# Designing a nanobody against an N-terminal glutamine amidohydrolase

The surface this nanobody covers has two neighbouring parts: a loop running into a helix, and a short strand with its flanking loops. Both belong to the target, protein N-terminal glutamine amidohydrolase from sand flies (Phlebotominae). Every structure and every effect on binding described here is a computer prediction, not a measurement.

Target sequence: MTQDFILFPKIGECSYVSCYCEENVWKLCEQVKKNNPGELPKCYSVFVSNAGRTVPLWRQKAGRGDDKVVIWDYHVFFMHCVGPNRCLVYDLDTTLPFPTYFHKYVTETFRSDLALRPEHH

Starting binder sequence: QVQLVESGGGVVQAGGSLRLSCAASGSNFDIAGSAWYRQAPGNVRRLVAAIRSTNGATNYEDSVRGRFTISRDNAENTVSLQMNSLKPEDTAIYYCNVRVFPTGSLQLYRSWGQGTQVTVSS

Predicted structure:
């Protein structure tokens, strides 16, 4: 198994403003359309929400304290599926690596039941 | 709670400039980020520019990069958008947006201004 294809190899080349997750994800989608259009069908915008619109996420750059927690009204992250059950998450608001494999991202980021709603591109 | 008031909109000829201002008022909050959005007739509201409060990092829509400059005055709790070299396609309602933490809270809220019209004539 060779190394997975990395859509955004340098985080510093991505447009980014903390706490504007929808806008950050939109910019990542635009970069794929421009630079790697053949990969767009494998890309997803994933919406994270719950009924209370109080979604606690850990490992957040804007988070305070040791656990770096932020409670969002909802969150959005970019996911690129490179193969069956092999998806890479590109989240500009997390302190986790850019990218992080989906299972690692979920384990480190979430502590409760949450709705994940992927939107195919 | 935070209240946002936009100003500086109006009518200007193509090639002209306008400066939008958004004053945040209220107590017991920390602003994490500020942004300007715009909505042209028949279109969805879209990000124009954003600025992070802590380090001043910015993000711009490609069509305004180099022409528009977002800035913040932390002492005045004001975010501004300097718009130069205006084009008819910049015509829209411009909205101020902030992301805030209430003091002592981990919860991140968003707040919107009422909008200010910018009209660029040819």
């Amino acid at each position: 198994m060779t190394q997975d294809f990395i859509l955004f190899p340098k985080i510093g080349e991505c447009s980014y403003v903390s706490c504007y997750c929808e806008e950050n994800v939109w910019k990542l989608c635009e970069q794929v359309k421009k630079n790697n259009p053949g990969e767009l069908p494998k890309c997803y915008s994933v919406f994270v929400s719950n009924a209370g619109r109080t979604v606690p996420l850990w490992r957040q750059k804007a988070g305070r304290g040791d656990d770096k927690v932020v409670i969002w009204d909802y969150h959005v992250f970019f996911m690129h599926c490179v193969g069956p059950n092999r998806c890479l998450v590109y989240d500009l608001d997390t302190t986790l690596p850019f990218p992080t494999y989906f299972h690692k991202y979920v384990t480190e980021t979430f502590r409760s039941d949450l709705a994940l709603r992927p939107e195919h591109h | 709670q935070v209240q946002l008031v936009e100003s500086g909109g109006g009518v200007v000829q193509a090639g002209g400039s306008l400066r939008l201002s958004c004053a945040a008022s209220g107590s017991n909050f920390d602003i994490a980020g500020s942004a300007w959005y715009r909505q042209a007739p028949g279109n969805v509201r879209r990000l124009v520019a954003a600025i992070r409060s802590t380090n001043g990092a910015t993000n711009y829509e490609d069509s305004v990069r180099g022409r528009f400059t977002i800035s913040r005055d932390n002492a005045e709790n004001t975010v501004s958008l300097q718009m130069n070299s205006l084009k008819p396609e910049d015509t829209a309602i411009y909205y101020c947006n902030v992301r805030v933490f209430p003091t002592g809270s981990l919860q991140l809220y968003r707040s919107w201004g009422q909008g200010t019209q910018v009209t660029v004539s040819s």

Residues are numbered sequentially along each chain, without an antibody scheme. The target's loop from Ser15 to Tyr20 meets all three of the binder's complementarity-determining regions (CDRs), and the target helix bearing Glu23 and Lys27 meets the framework. The target strand from Val69 to Trp72 lies alongside CDR3. Each design is made from, and compared with, the best so far, called the reference.

Design 1. What happens to predicted binding with G33E, I51T and N59S is that it drops sharply. In the reference, binder Gly33 makes a backbone hydrogen bond to target Tyr20, binder Ile51 grazes target Val17, and binder Asn59 rests on target Ser15. The variant cannot be placed reliably on the target. A glutamate may crowd Tyr20, but the swaps cannot be judged separately.

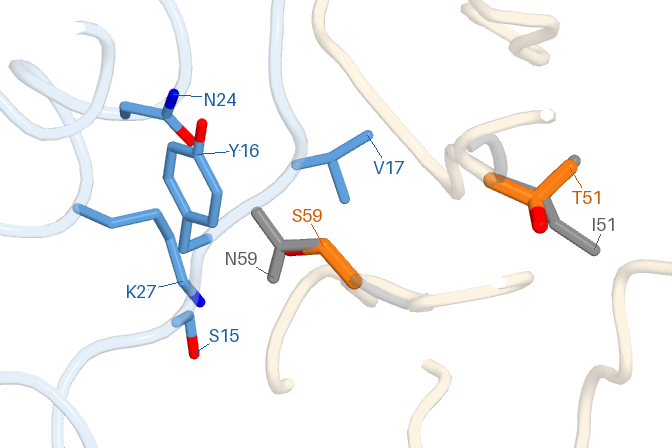
N59S and I51T overlaid on the reference pose, with old side chains gray, new ones orange, and target Ser15, Tyr16, Val17, Asn24 and Lys27 blue. Dashes in these pictures mark polar contacts in a single prediction; some don't hold up in repeat predictions, and the text doesn't count them.

Design 2. Relative to the reference, S34I, L106F and L108V make the modelled interaction weaker. Binder Ser34 only brushes target Tyr20, but both CDR3 leucines form backbone hydrogen bonds with target Ile71. Leu106 covers target Val69 and Ile71, and Leu108 nestles against target Cys19, Val70 and Trp72. No dependable pose emerges, perhaps because the new hydrophobic shapes fit the strand less well.

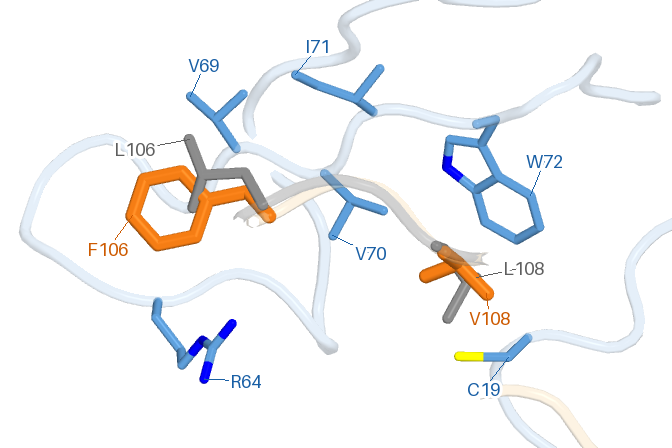
L106F and L108V overlaid on the reference pose, with target Cys19, Arg64 and Val69 to Trp72.

Design 3. A32I appears, in the prediction, to impair binding. Binder Ala32, in CDR1, has only marginal contact with target Cys19, and with isoleucine the binder's placement becomes uncertain. The branched side chain may disturb CDR1, though the contacts do not establish a cause.

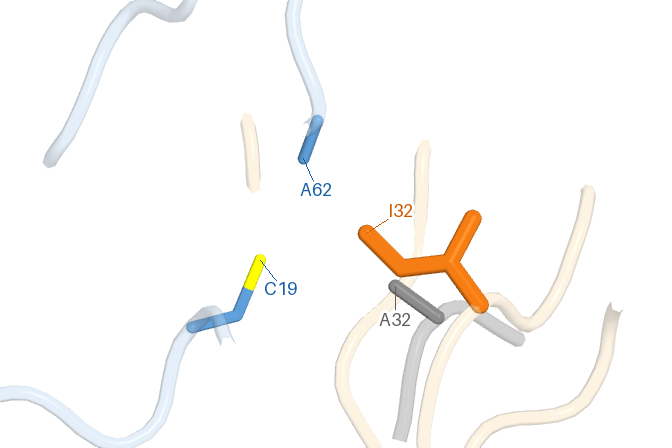
A32I beside target Cys19 and Ala62.

Design 4. Together, G33A, N59M and Q107E push predicted binding upward, and this design becomes the reference. Binder Ala33 packs against target Tyr20, replacing glycine's hydrogen bond, while binder Ala35 gains a backbone hydrogen bond to that tyrosine. Binder Met59 reaches beyond target Ser15 to Tyr16, Val17 and Lys27, and binder Glu107 keeps glutamine's contact with target Ile71. Elsewhere, binder Arg52 trades packing for a hydrogen bond at target Ser18, and binder Arg110 loses its salt bridge to target Glu22. Added nonpolar contact plausibly explains the gain, but no single swap can be credited.

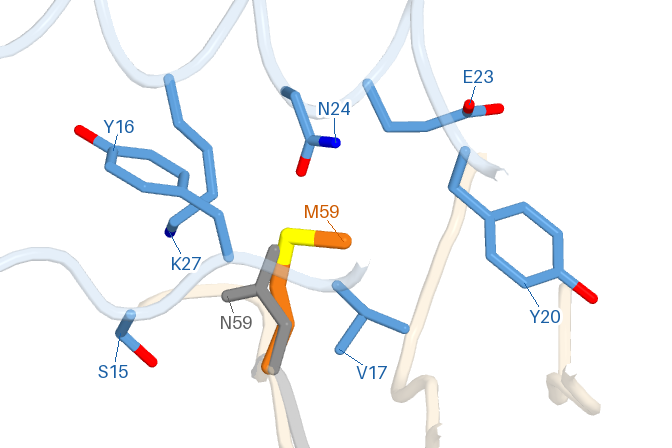
N59M with target Ser15, Tyr16, Val17, Tyr20 and Lys27.

Design 5. After D30E and A57M, the computed affinity is higher, and both swaps are carried forward. Binder Glu30 retains the aspartate's salt bridge to target Arg64. In CDR2, Ala57 skimmed target Val17, and Met57 also skims target Cys14 and Tyr16. These small differences do not clearly explain the improvement.

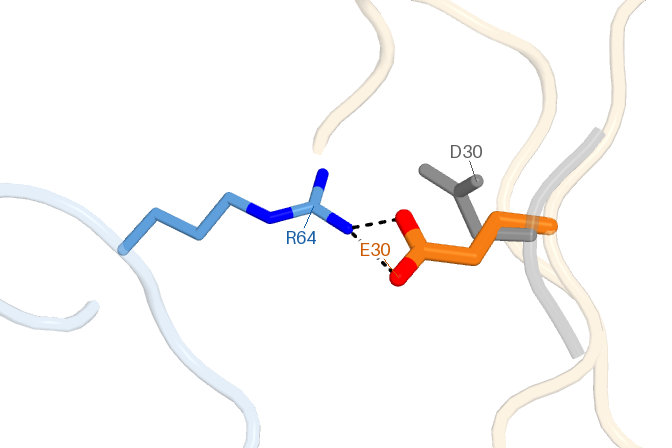
D30E beside target Arg64.

Design 6. If you make S34G in this binder, predicted binding goes down. Serine and glycine alike scarcely reach target Tyr20, and binder Asp62 even gains a salt bridge to target Lys27. The contacts do not account for the loss, although glycine may make CDR1 too flexible.

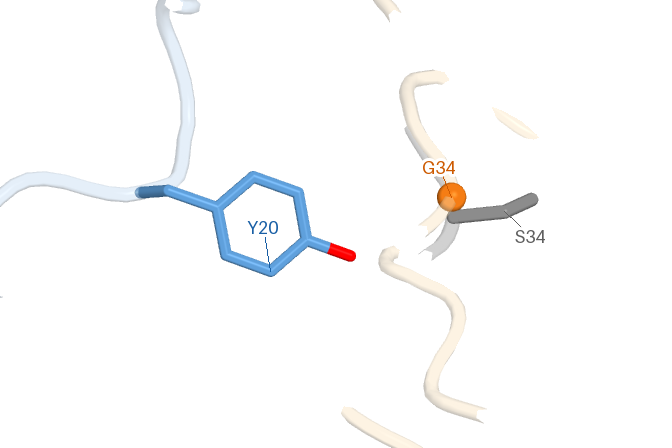
S34G beside target Tyr20.

Design 7. With A33L and M59N, modelled binding falls steeply. Binder Ala33 lay against target Tyr20 and binder Met59 against target Tyr16, Val17 and Lys27, whereas the variant has no trustworthy pose. The starting binder accommodated Asn59, which suggests that leucine is too bulky at position 33, though losing methionine's reach may also contribute.

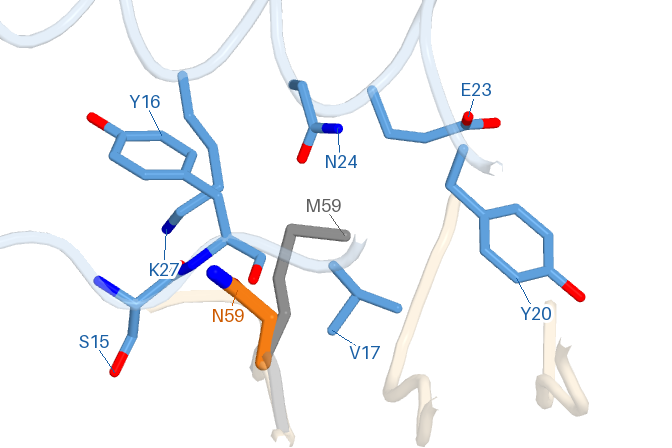
M59N overlaid on the reference pose, with target Ser15, Tyr16, Val17 and Lys27.

Design 8. Relative to the reference, R110G makes the predicted interaction far weaker. Arg110 in CDR3 forms a salt bridge with target Asp73, while glycine holds no lasting contact. The lost charge pair is a likely cause, possibly compounded by a looser backbone.

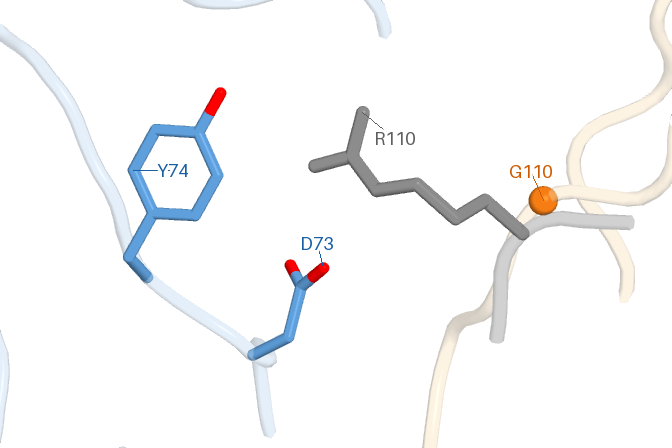
R110G beside target Asp73 and Tyr74.

Design 9. R110M is predicted to impair binding. Methionine also gives up the salt bridge to target Asp73 and finds no stable partner, and a new bridge from binder Asp62 to target Lys34 does not make up the difference. The loss is milder than with glycine, suggesting that a long side chain helps but cannot replace the charge.

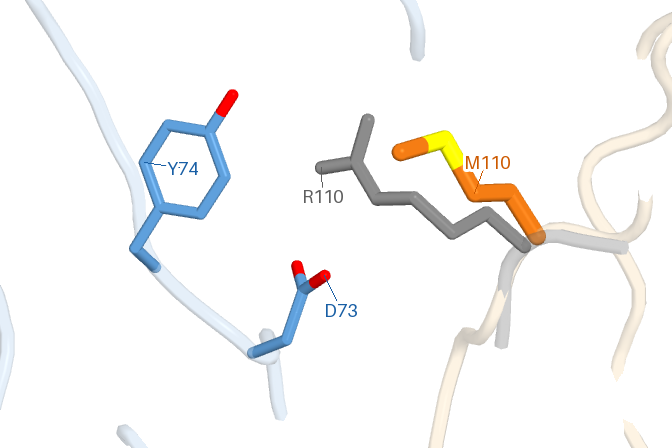
R110M beside target Asp73 and Tyr74.

Design 10. Basically, I51Y moves computed binding neither up nor down, and the reference is kept. Both versions of this CDR2 residue merely graze target Val17, so the position seems to lie at the margin of the interface, with room for a ring.

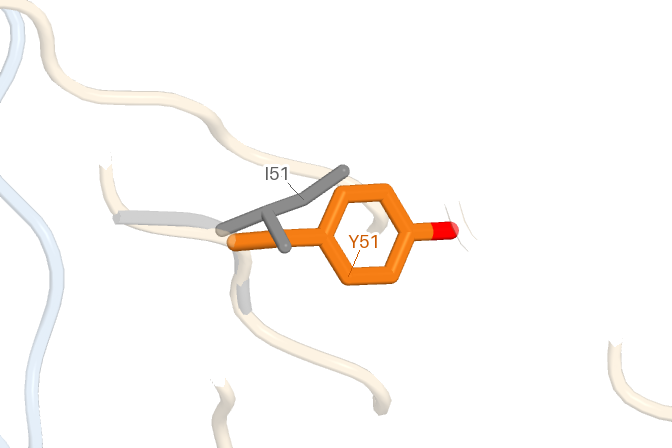
I51Y, with no target residue near enough to be drawn.

Design 11. After F101L, the expected affinity is much lower. Phe101 in CDR3 sits against target Ala62 and Val70. Leucine leaves both for target Arg64, and binder Leu108 loses its contact with target Cys19. The broad aromatic ring probably fills a space that leucine cannot, and may support its neighbour as well.

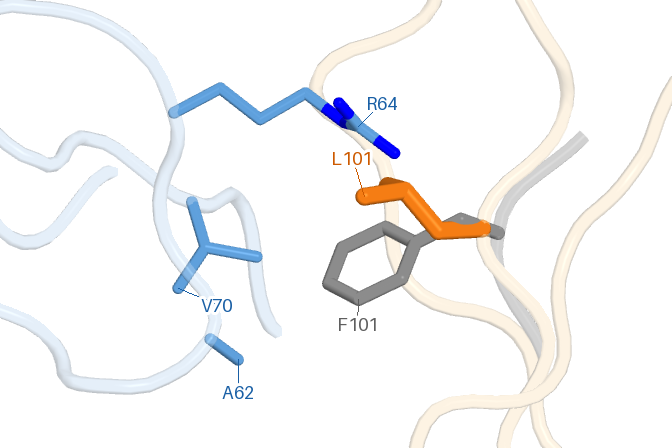
F101L with target Ala62, Arg64 and Val70.

Design 12. If you make A35L, I51V and L108R, predicted binding goes down sharply. Binder Ala35 had both packed against and hydrogen bonded to target Tyr20, binder Ile51 was peripheral, and binder Leu108 occupied the patch of target Cys19, Val70 and Trp72. The new complex is too uncertain to read. Crowding at Tyr20 and a charge in a nonpolar patch are both plausible causes.

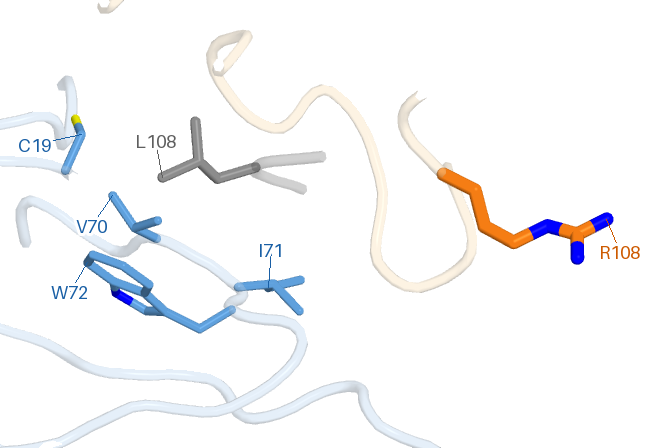
L108R overlaid on the reference pose, with target Cys19, Val70, Ile71 and Trp72.

Design 13. What happens with N97R, L108I and R110Y is a large fall in modelled binding. These CDR3 swaps replace the binder's hydrogen bond partner for target Tyr20, a leucine on the target strand, and the charge partner for target Asp73. No reliable pose remains, and any of the three could be responsible.

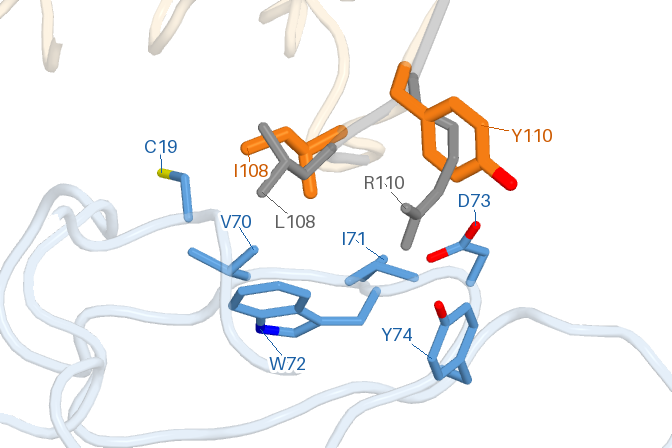
L108I and R110Y overlaid on the reference pose, with target Cys19 and Val70 to Tyr74.

Design 14. Relative to the reference, R110H makes the computed interaction weaker. Binder His110 leans on target Tyr20 instead of pairing with target Asp73. Histidine is shorter than arginine and mostly uncharged at neutral pH, so this result, like those for glycine and methionine, points to the value of the salt bridge.

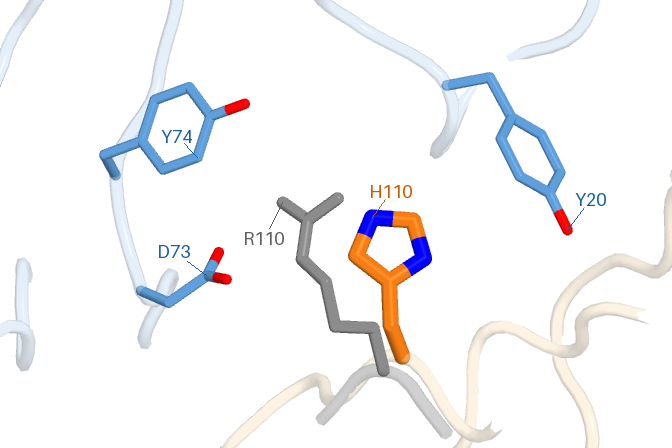
R110H with target Tyr20, Asp73 and Tyr74.

Design 15. M57L, M59H and N97I appear to impair predicted binding severely. In the reference, binder Met57 lightly touches the target loop, binder Met59 spans loop and helix, and binder Asn97 hydrogen bonds to target Tyr20. The variant's position is unresolved. Isoleucine has no side-chain group for hydrogen bonding, but its effect cannot be separated from that of replacing the methionines.

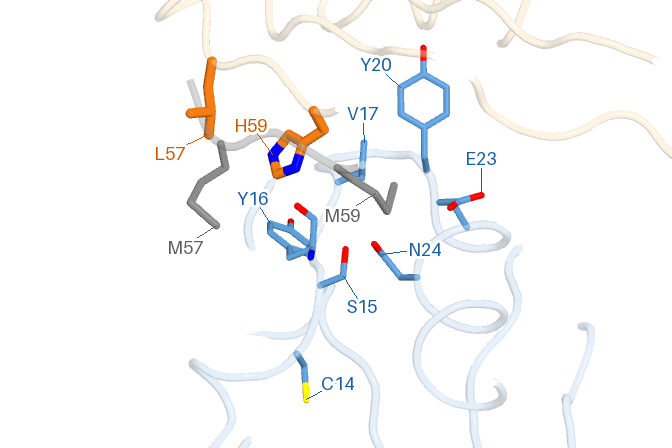
M59H and M57L with target Cys14 to Val17, Tyr20, Glu23 and Asn24.

Design 16. R52G pushes predicted binding upward and is carried into the reference. Arg52 in CDR2 packed against target Val17 and hydrogen bonded to target Ser18, whereas glycine hardly meets Val17. However, binder Met57 now settles onto target Tyr16, and binder Asp62 pairs with target Lys27. That pair also appeared in design 6, so it is unlikely to be the whole explanation. Removing a large side chain may let CDR2 seat more comfortably.

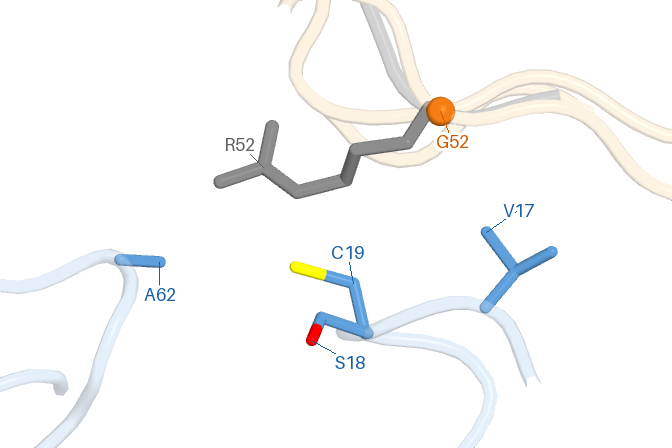
R52G with target Val17, Ser18, Cys19 and Ala62.

Design 17. After L108M, the modelled affinity is far lower. Binder Met108 keeps the backbone hydrogen bond with target Ile71 and the contacts with target Cys19 and Trp72, but loses Val70. Binder Arg99 also loses a salt bridge to target Asp73, while binder Leu106 gains contact with target Arg64. The site seems to need leucine's branched shape as well as its hydrophobicity.

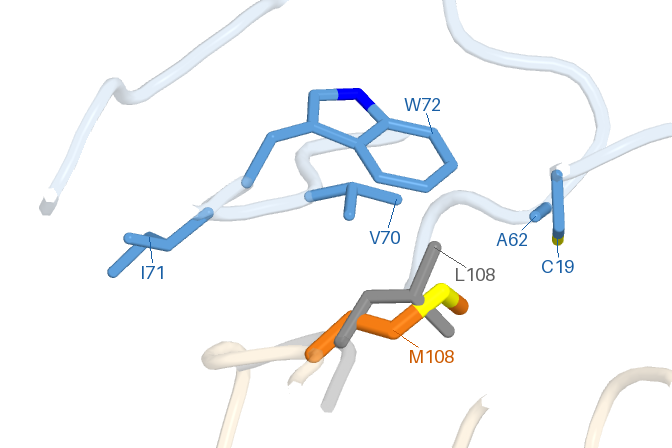
L108M with target Cys19, Ala62, Val70, Ile71 and Trp72.

Design 18. If you make A35Y, E107R and R110Y, binding is expected to go down greatly. Binder Ala35, Glu107 and Arg110 had engaged target Tyr20, Ile71 and Asp73 respectively, and the variant cannot be positioned with confidence. Losing Arg110 was costly in each single swap, and a tyrosine at position 35 may add a clash. The part played by E107R is unknown.

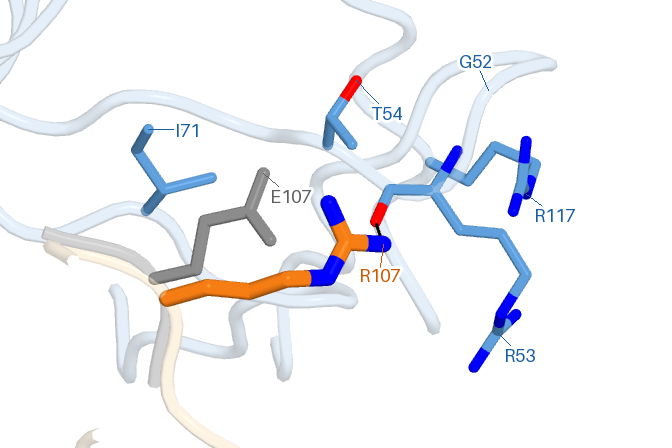
E107R with target Gly52, Arg53, Thr54, Ile71 and Arg117.

The best design overall is design 16. It carries D30E, G33A, R52G, A57M, N59M and Q107E, has a confidently modelled interface, and is predicted to bind far better than the starting binder.

Final binder sequence: QVQLVESGGGVVQAGGSLRLSCAASGSNFEIAASAWYRQAPGNVRRLVAAIGSTNGMTMYEDSVRGRFTISRDNAENTVSLQMNSLKPEDTAIYYCNVRVFPTGSLELYRSWGQGTQVTVSS

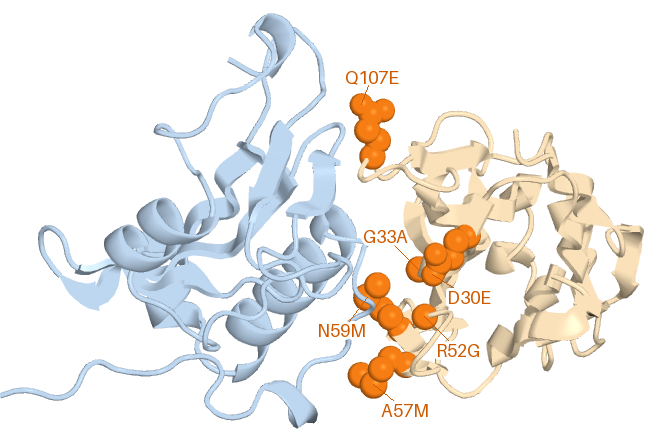
The whole final complex, with the target pale blue, the binder pale orange, and side chains that differ from the start as orange spheres.

Along the target strand, the predictions favor a closely fitted CDR3. Binder Leu106 and Leu108 pair their backbones with target Ile71, binder Phe101 covers target Ala62 and Val70, and binder Arg99 and Arg110 offer positive charges to target Asp73. Single swaps give the firmest support for an aromatic ring at binder position 101, leucine at 108 and arginine at 110.

Around target Tyr20, the favored binder has small residues at 33 and 35 and a hydrogen-bonding asparagine at 97. Flexible methionines at 57 and 59 cover the nearby target loop. These preferences come from combined swaps and are less certain, whereas the advantage of glycine over arginine at binder position 52 is seen alone. In the framework, untested here, Tyr37 and Leu47 meet target Glu23, and Tyr60 and Asp62 meet target Lys27.

The predictions argue against removing the binder's charge at 110, reshaping its hydrophobic side chains at 101 and 108, placing isoleucine at 32 or glycine at 34, and, more tentatively, crowding target Tyr20 with bulky residues.